Engineer: The target is the glucitol/sorbitol-specific IIA component of the PTS system from Negativicutes.

Target sequence: MIIVKYRVAFTAIGDFALQLLQTRGSLIIFDKDVPYAYENMVLSHTKGDLKEDVAPGDTVLIAEREYTVARVGADANKNLRTHGHATLLFAESDDSEELRPGEILLTGARFPRIMVGDLLEIF

Starting nanobody: QLQLVESGGGLVQAGGSLRLSCTASGSTFVMGWFRQGPGKEREFVAYIIIDDGATMYADSVKGRFTISRDNAKNTLYLQMNSLKSEDTAVYYCAASYPDEALFEVWGKGTRVTVSS

Predicted starting complex, target first:
């Protein structure tokens, strides 16, 4: 049985959000309440309702590309519920580097290719 | 731990100029300036993206302030011209961690007072 934990649509792509992904391997997601100073840095998305906590082993689909949750930072689930906020780190494998509280480490082969209207889903 | 140290604040007459400096102890993706005037909330002033030098300014300072950086010294500058009394504030340098783009690291601030 597959339970959809979270399902949102991207509504805006900040001018530097994909640059951060390409150069540093991370994406920052926020719902529509993102502060003005950060609008250019993040992917904005619709408000979602996180049905269950994100946990290691979960599947994340981003623009139809599949990733696996390797680790979840201590504040990530709270931040997702409050403002749809998370920092998604993309790696080929789980490493030993410390995870910041708002971060979710994802493993997968490629960075996602995201357009406005694409979905982010967590199972 | 990334640390930021500001300098260059002081007292200046309206219409005058100041240059603020901020030295970072480590790598970052974006650096910027915020300010907090007496009795006001902290507000955005300007930022610069380290990798390509792209900048953004708050409307209230556009045309008067210039943000720049020296990569070799890991130092951020804010050139403030045509200063007004409304620019009186504590100015904070802020930066992201290298794999972040949100301003999570803050300096202690440097005070700018613009006298009329």
């Amino acid at each position: 049985m597959i339970i959809v934990k979270y399902r949102v649509a991207f509504t805006a792509i900040g001018d530097f959000a994909l640059q951060l992904l390409q150069t540093r391997g991370s994406l920052i997601i926020f719902d529509k309440d993102v502060p003005y100073a950060y609008e250019n840095m993040v992917l904005s998305h619709t408000k979602g309702d996180l049905k269950e906590d994100v946990a290691p082993g979960d599947t994340v689909l981003i623009a139809e590309r599949e990733y696996t949750v390797a680790r979840v930072g201590a504040d990530a689930n709270k931040n997702l519920r409050t403002h749809g906020h998370a920092t998604l780190l993309f790696a080929e494998s789980d490493d030993s580097e410390e995870l910041r509280p708002g971060e979710i480490l994802l493993t997968g082969a490629r960075f996602p290719r995201i357009m406005v209207g694409d979905l982010l889903e967590i199972f | 731990q990334l640390q930021l140290v500001e300098s260059g604040g002081g007292l200046v007459q309206a219409g005058g100029s100041l240059r603020l400096s901020c030295t970072a102890s480590g790598s970052t993706f974006v650096m910027g300036w915020f300010r907090q005037g007496p009795g006001k909330e902290r507000e955005f002033v300007a930022y610069i993206i380290i990798d390509d030098g792209a900048t953004m300014y708050a409307d209230s300072v556009k045309g008067r302030f210039t943000i720049s950086r020296d990569n070799a010294k890991n130092t951020l500058y804010l050139q403030m011209n045509s200063l007004k009394s409304e620019d009186t504030a504590v100015y904070y340098c802020a930066a992201s961690y290298p794999d972040e783009a949100l301003f999570e690291v803050w300096g202690k601030g440097t005070r700018v007072t613009v006298s009329s």

Analyst: All structures and changes in binding here are computed, and none has been checked by measurement.

Engineer: Numbering sequentially along each chain, what do P to W at position 98 and D to E at 99 do in the binder's CDR3 loop?

Analyst: Predicted affinity decreases sharply. In the parent, both positions form backbone hydrogen bonds, P98 to target R24 and D99 to target S26. The mutant has no reliable pose. Losing proline may loosen the loop, but the mutations cannot be separated.

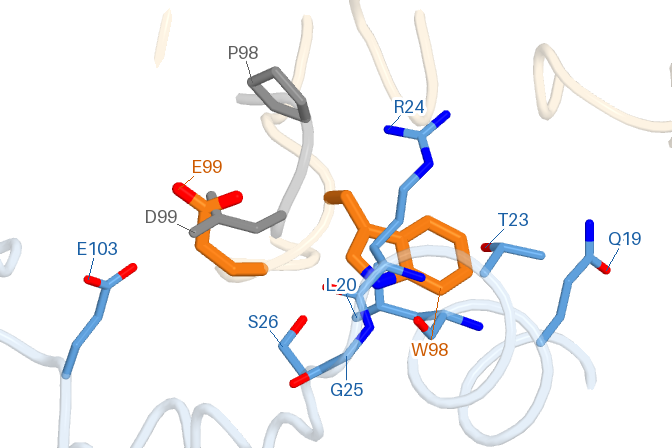
Binder P98 to W and D99 to E are overlaid on the parent's pose near target R24 and S26, with old side chains gray, new ones orange and target residues blue. The close-ups each come from a single predicted structure, whose polar contacts are dashed; the text follows the consensus of the predictions, so the two can differ.

Engineer: What about I to V at position 49, in CDR2?

Analyst: That is predicted to weaken binding greatly. Binder I49 rests against the target's hydrophobic F16 and M41. Valine is a carbon smaller and may underfill that patch, though its placement is uncertain.

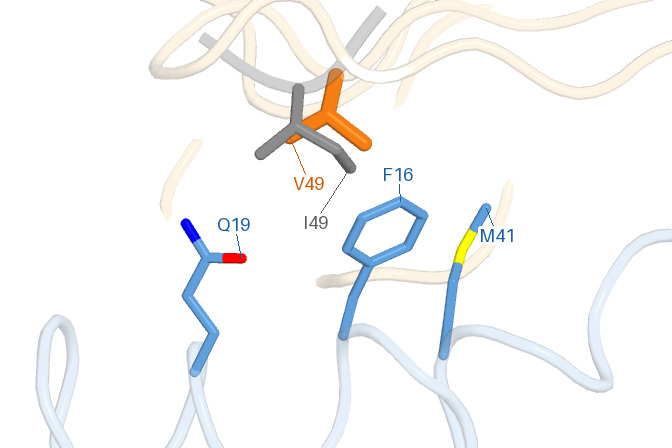
Binder I49 to V is shown beside target F16 and M41.

Engineer: And Y to T at position 97, in CDR3?

Analyst: It is expected to reduce affinity severely. The parent's tyrosine lies against target R100, and aromatic rings suit arginine's flat, charged end. No dependable pose emerges with threonine, which probably cannot replace that surface.

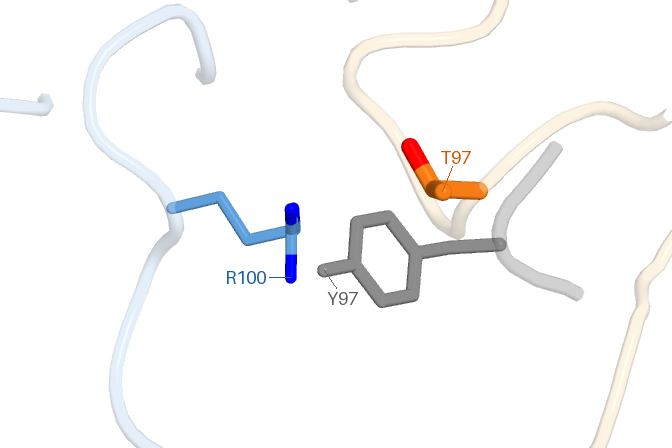
Binder Y97 to T is shown with target R100.

Engineer: How does Y to G at position 97 fare?

Analyst: Predicted affinity again falls steeply, without a trustworthy pose. Glycine offers target R100 no side chain and may also make the loop more flexible.

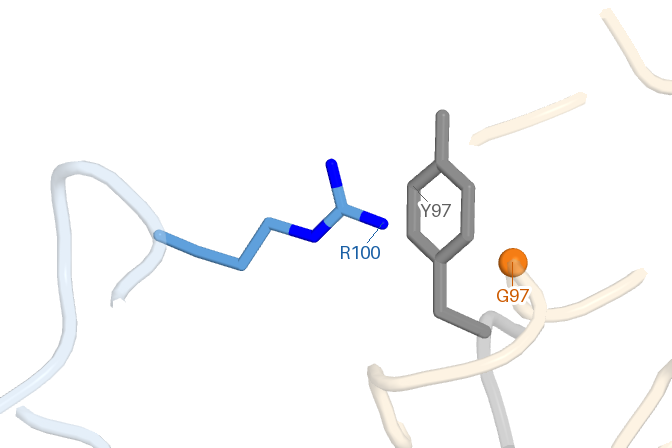
Binder Y97 to G is shown with target R100.

Engineer: What happens with E to S at position 100, in the same loop?

Analyst: Predicted affinity increases greatly, and this mutant becomes the parent. Binder E100 touches and hydrogen-bonds to target T87, but sits near the negative target E103. Serine only grazes target L20, S26 and I28, and binder D51 loses its hydrogen bond to target T23. Relief of charge repulsion, perhaps with an easier fit, seems to outweigh those losses.

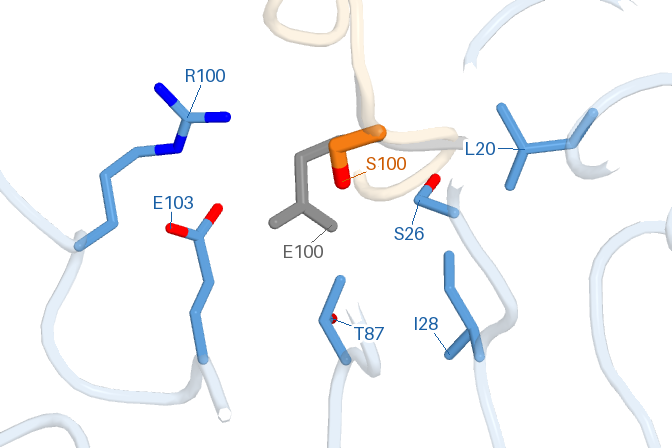
Binder E100 to S is shown among target L20, S26, I28, T87 and E103.

Engineer: Next, I to R at position 49 with A to I at 101?

Analyst: The pair is predicted to weaken binding drastically. Both original residues contact target M41, and the mutant cannot be placed reliably. A charge on the hydrophobic patch or crowding at CDR3 position 101 could be responsible.

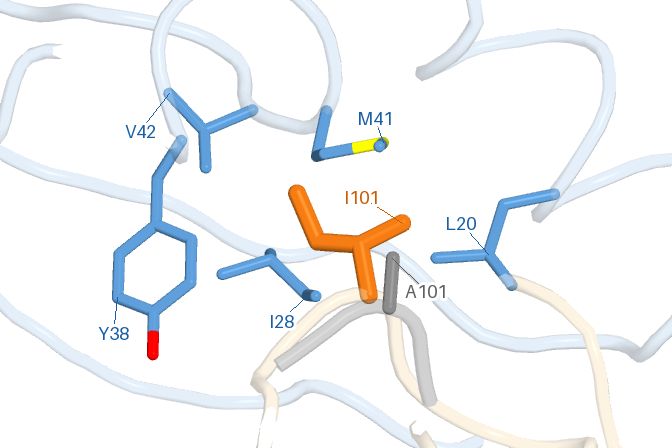
Binder A101 to I is overlaid on the parent's pose near target I28, Y38 and M41.

Engineer: What of T to Y at position 28, in CDR1?

Analyst: A large decrease in affinity is predicted, with no settled pose. Binder T28 hydrogen-bonds to target R24 through its backbone, which tyrosine could also do, so the contacts do not explain this result.

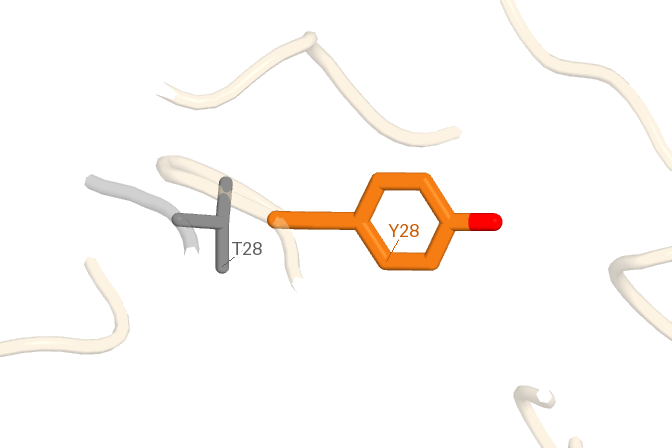
Binder T28 to Y is shown with no target residue close enough to draw.

Engineer: And F to L at position 103, late in CDR3?

Analyst: This is expected to reduce affinity substantially. The parent's F103 leans on target Y38 and makes a backbone hydrogen bond to it. Leucine's contacts are unresolved, but the result suggests that an aromatic ring matters here.

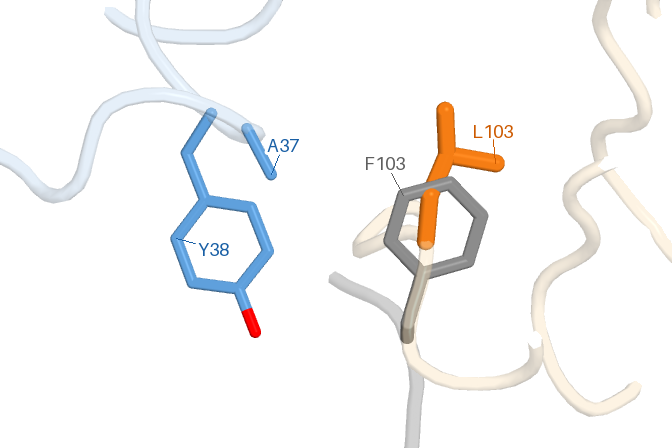
Binder F103 to L is shown beside target A37 and Y38.

Engineer: What does Y to F at framework position 47 do?

Analyst: Predicted affinity drops sharply. Binder Y47 sits against target F16 and M41 and hydrogen-bonds to target N40. Phenylalanine lacks only the hydroxyl, yet gives no reliable pose, which points to that bond being important.

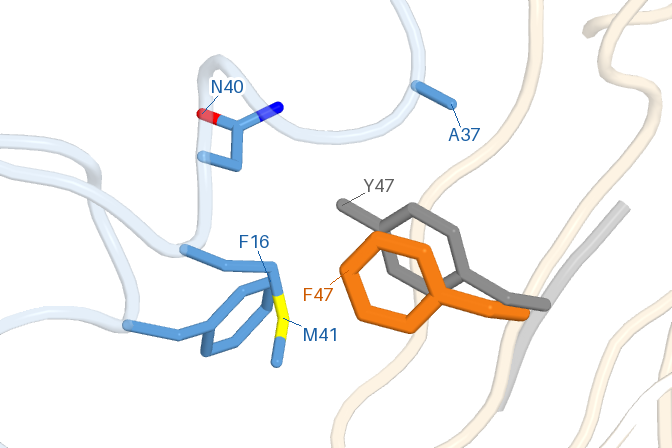
Binder Y47 to F is shown with target F16, N40 and M41.

Engineer: How about I to Y at position 49 with S to N at 100?

Analyst: Binding is predicted to be much weaker. In the parent, I49 covers target F16 and M41, while S100 skims target L20, S26 and I28. Either larger replacement might crowd its site, but there is no firm model to tell which.

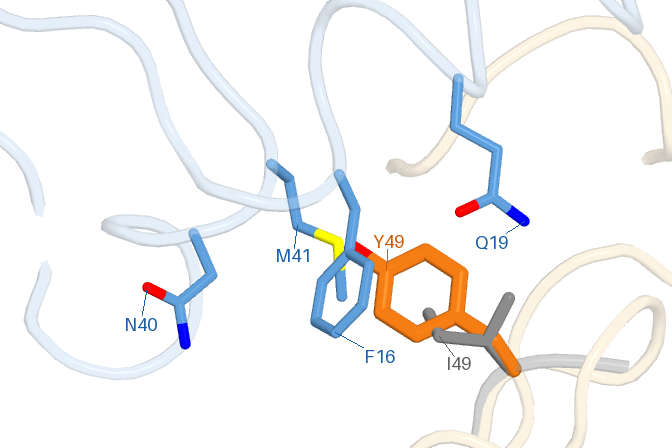
Binder I49 to Y is overlaid on the parent's pose near target F16 and M41.

Engineer: And D to Y at position 52, in CDR2, with Y to R at 97?

Analyst: Together they are expected to reduce affinity greatly. Binder D52 only brushes target Q19, while Y97 lies along target R100. An arginine facing arginine could be repelled, although the pose is uncertain and position 52 may contribute.

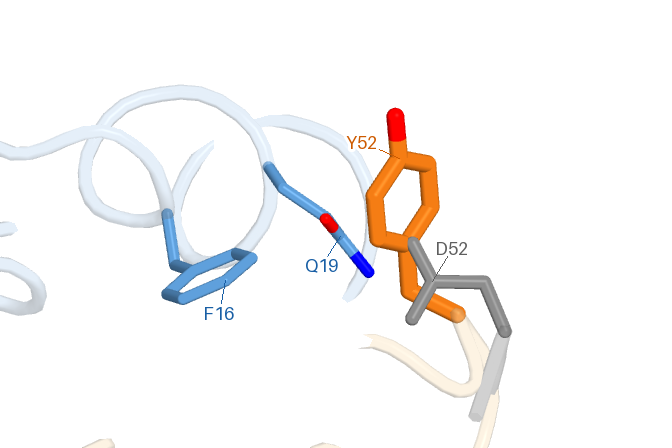
Binder D52 to Y is overlaid on the parent's pose near target F16 and Q19.

Engineer: What about A to S at position 54 and M to D at 56, around the end of CDR2?

Analyst: They are predicted to strengthen binding, and both carry forward. Serine keeps alanine's contact with target F16. Binder M56 rests on target Y36, whereas aspartate scarcely reaches target Y36 and N40, and binder V30 eases away from target M41. More polar residues may suit this edge, but the contacts do not explain the gain, and neither mutation can take the credit alone.

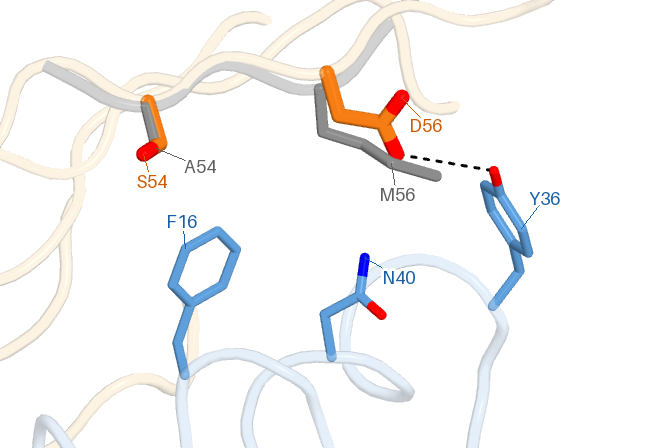
Binder A54 to S and M56 to D are shown with target F16, Y36 and N40.

Engineer: Back in CDR3, what does D to R at position 99 do?

Analyst: It is expected to enhance affinity, making this mutant the parent. Aspartate forms a salt bridge with target R100 but lies near the like-charged target E103. Arginine keeps the backbone hydrogen bond to target S26, lies against target L89 and pairs with target E97 instead. A long, positive side chain appears to suit these acidic surroundings.

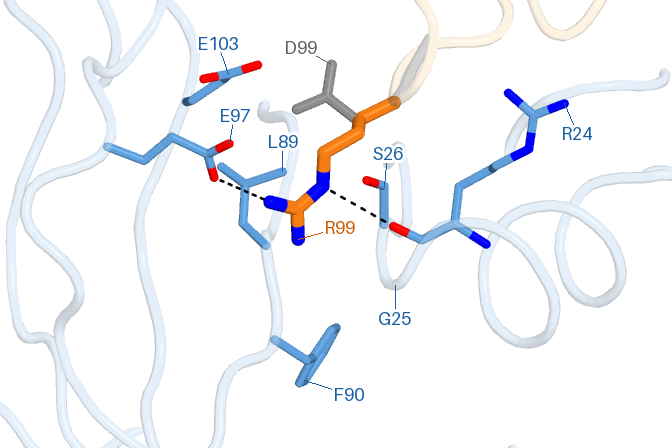
Binder D99 to R is shown among target S26, L89, E97 and E103.

Engineer: And D to P at position 51, in CDR2, with F to D at 103?

Analyst: Predicted affinity decreases steeply, and no credible pose remains. In this parent, D51 hydrogen-bonds to target T23 again and forms a salt bridge with target R24, while F103 meets target Y38. Losing either the charge pair or the aromatic contact could be costly.

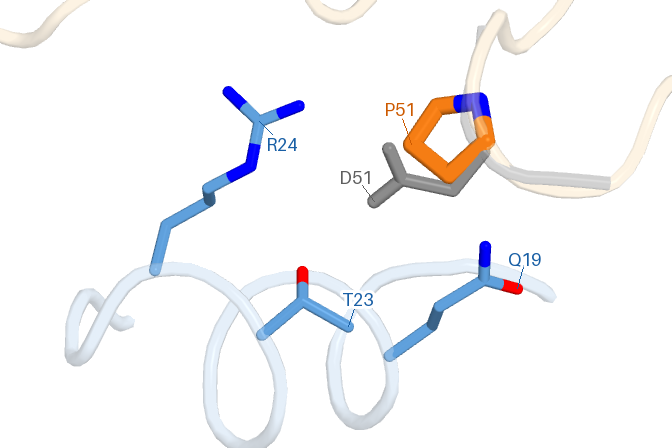
Binder D51 to P is overlaid on the parent's pose near target T23 and R24.

Engineer: What about D to W at position 51?

Analyst: That is predicted to weaken binding. Tryptophan trades the hydrogen bond and salt bridge for packing against target Q19 and T23. Elsewhere, binder F29 and D52 gain contacts with target Q19, and binder R99 hydrogen-bonds to the backbone of target E98. These apparently do not make up for aspartate's polar interactions.

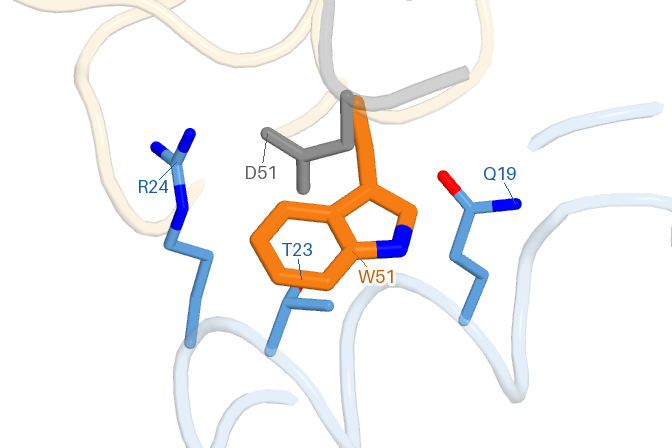
Binder D51 to W is shown with target Q19, T23 and R24.

Engineer: How do V to I at position 30, in CDR1, and S to Y at 100 fare?

Analyst: Predicted affinity decreases greatly. The parent's V30 and S100 make only glancing contact, whereas isoleucine presses against target M41 and tyrosine against target T87. Binder E104 also gains a salt bridge with target R100. These added contacts do not account for the loss, though the extra bulk might strain the fit.

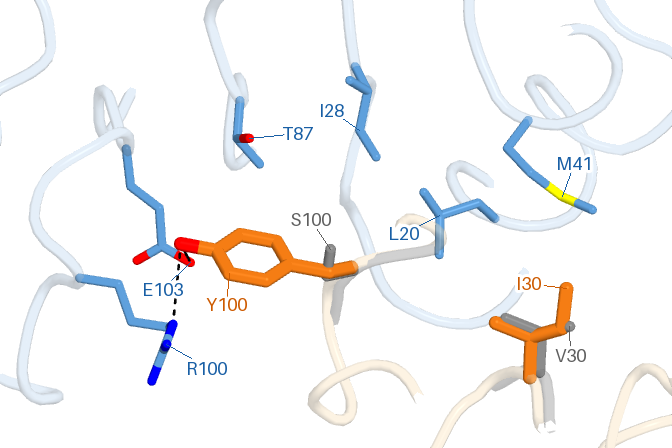
Binder V30 to I and S100 to Y are shown with target M41, T87 and R100.

Engineer: Which design comes out best overall?

Analyst: The one with E to S at position 100, A to S at 54, M to D at 56 and D to R at 99. Its modelled interface is confident, and it is predicted to bind far more strongly than the start.

Final sequence: QLQLVESGGGLVQAGGSLRLSCTASGSTFVMGWFRQGPGKEREFVAYIIIDDGSTDYADSVKGRFTISRDNAKNTLYLQMNSLKSEDTAVYYCAASYPRSALFEVWGKGTRVTVSS

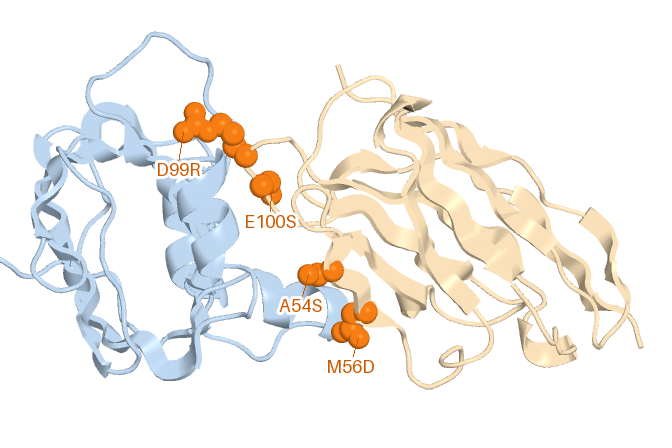
The whole final complex shows the target in pale blue and the binder in pale orange, with side chains that differ from the start as orange spheres.

Engineer: So what does this target want from a binder?

Analyst: The predictions favor covering target F16 and M41 with binder I49 and Y47, keeping the tyrosine hydroxyl for target N40. They favor aromatic rings at binder 97 and 103, against target R100 and Y38, and aspartate at 51 for target T23 and R24. Backbone hydrogen bonds from binder 28, 98 and 99 hold target R24 and S26.

Near the target's acidic E97 and E103, the models prefer arginine at binder 99 and a small, neutral serine at 100. Binder S54 and D56 are favored as a pair. The predictions argue against negative charge at 99 or 100, trimming the side chains at 47, 49, 97 or 103, and putting bulky rings at 28 or 51.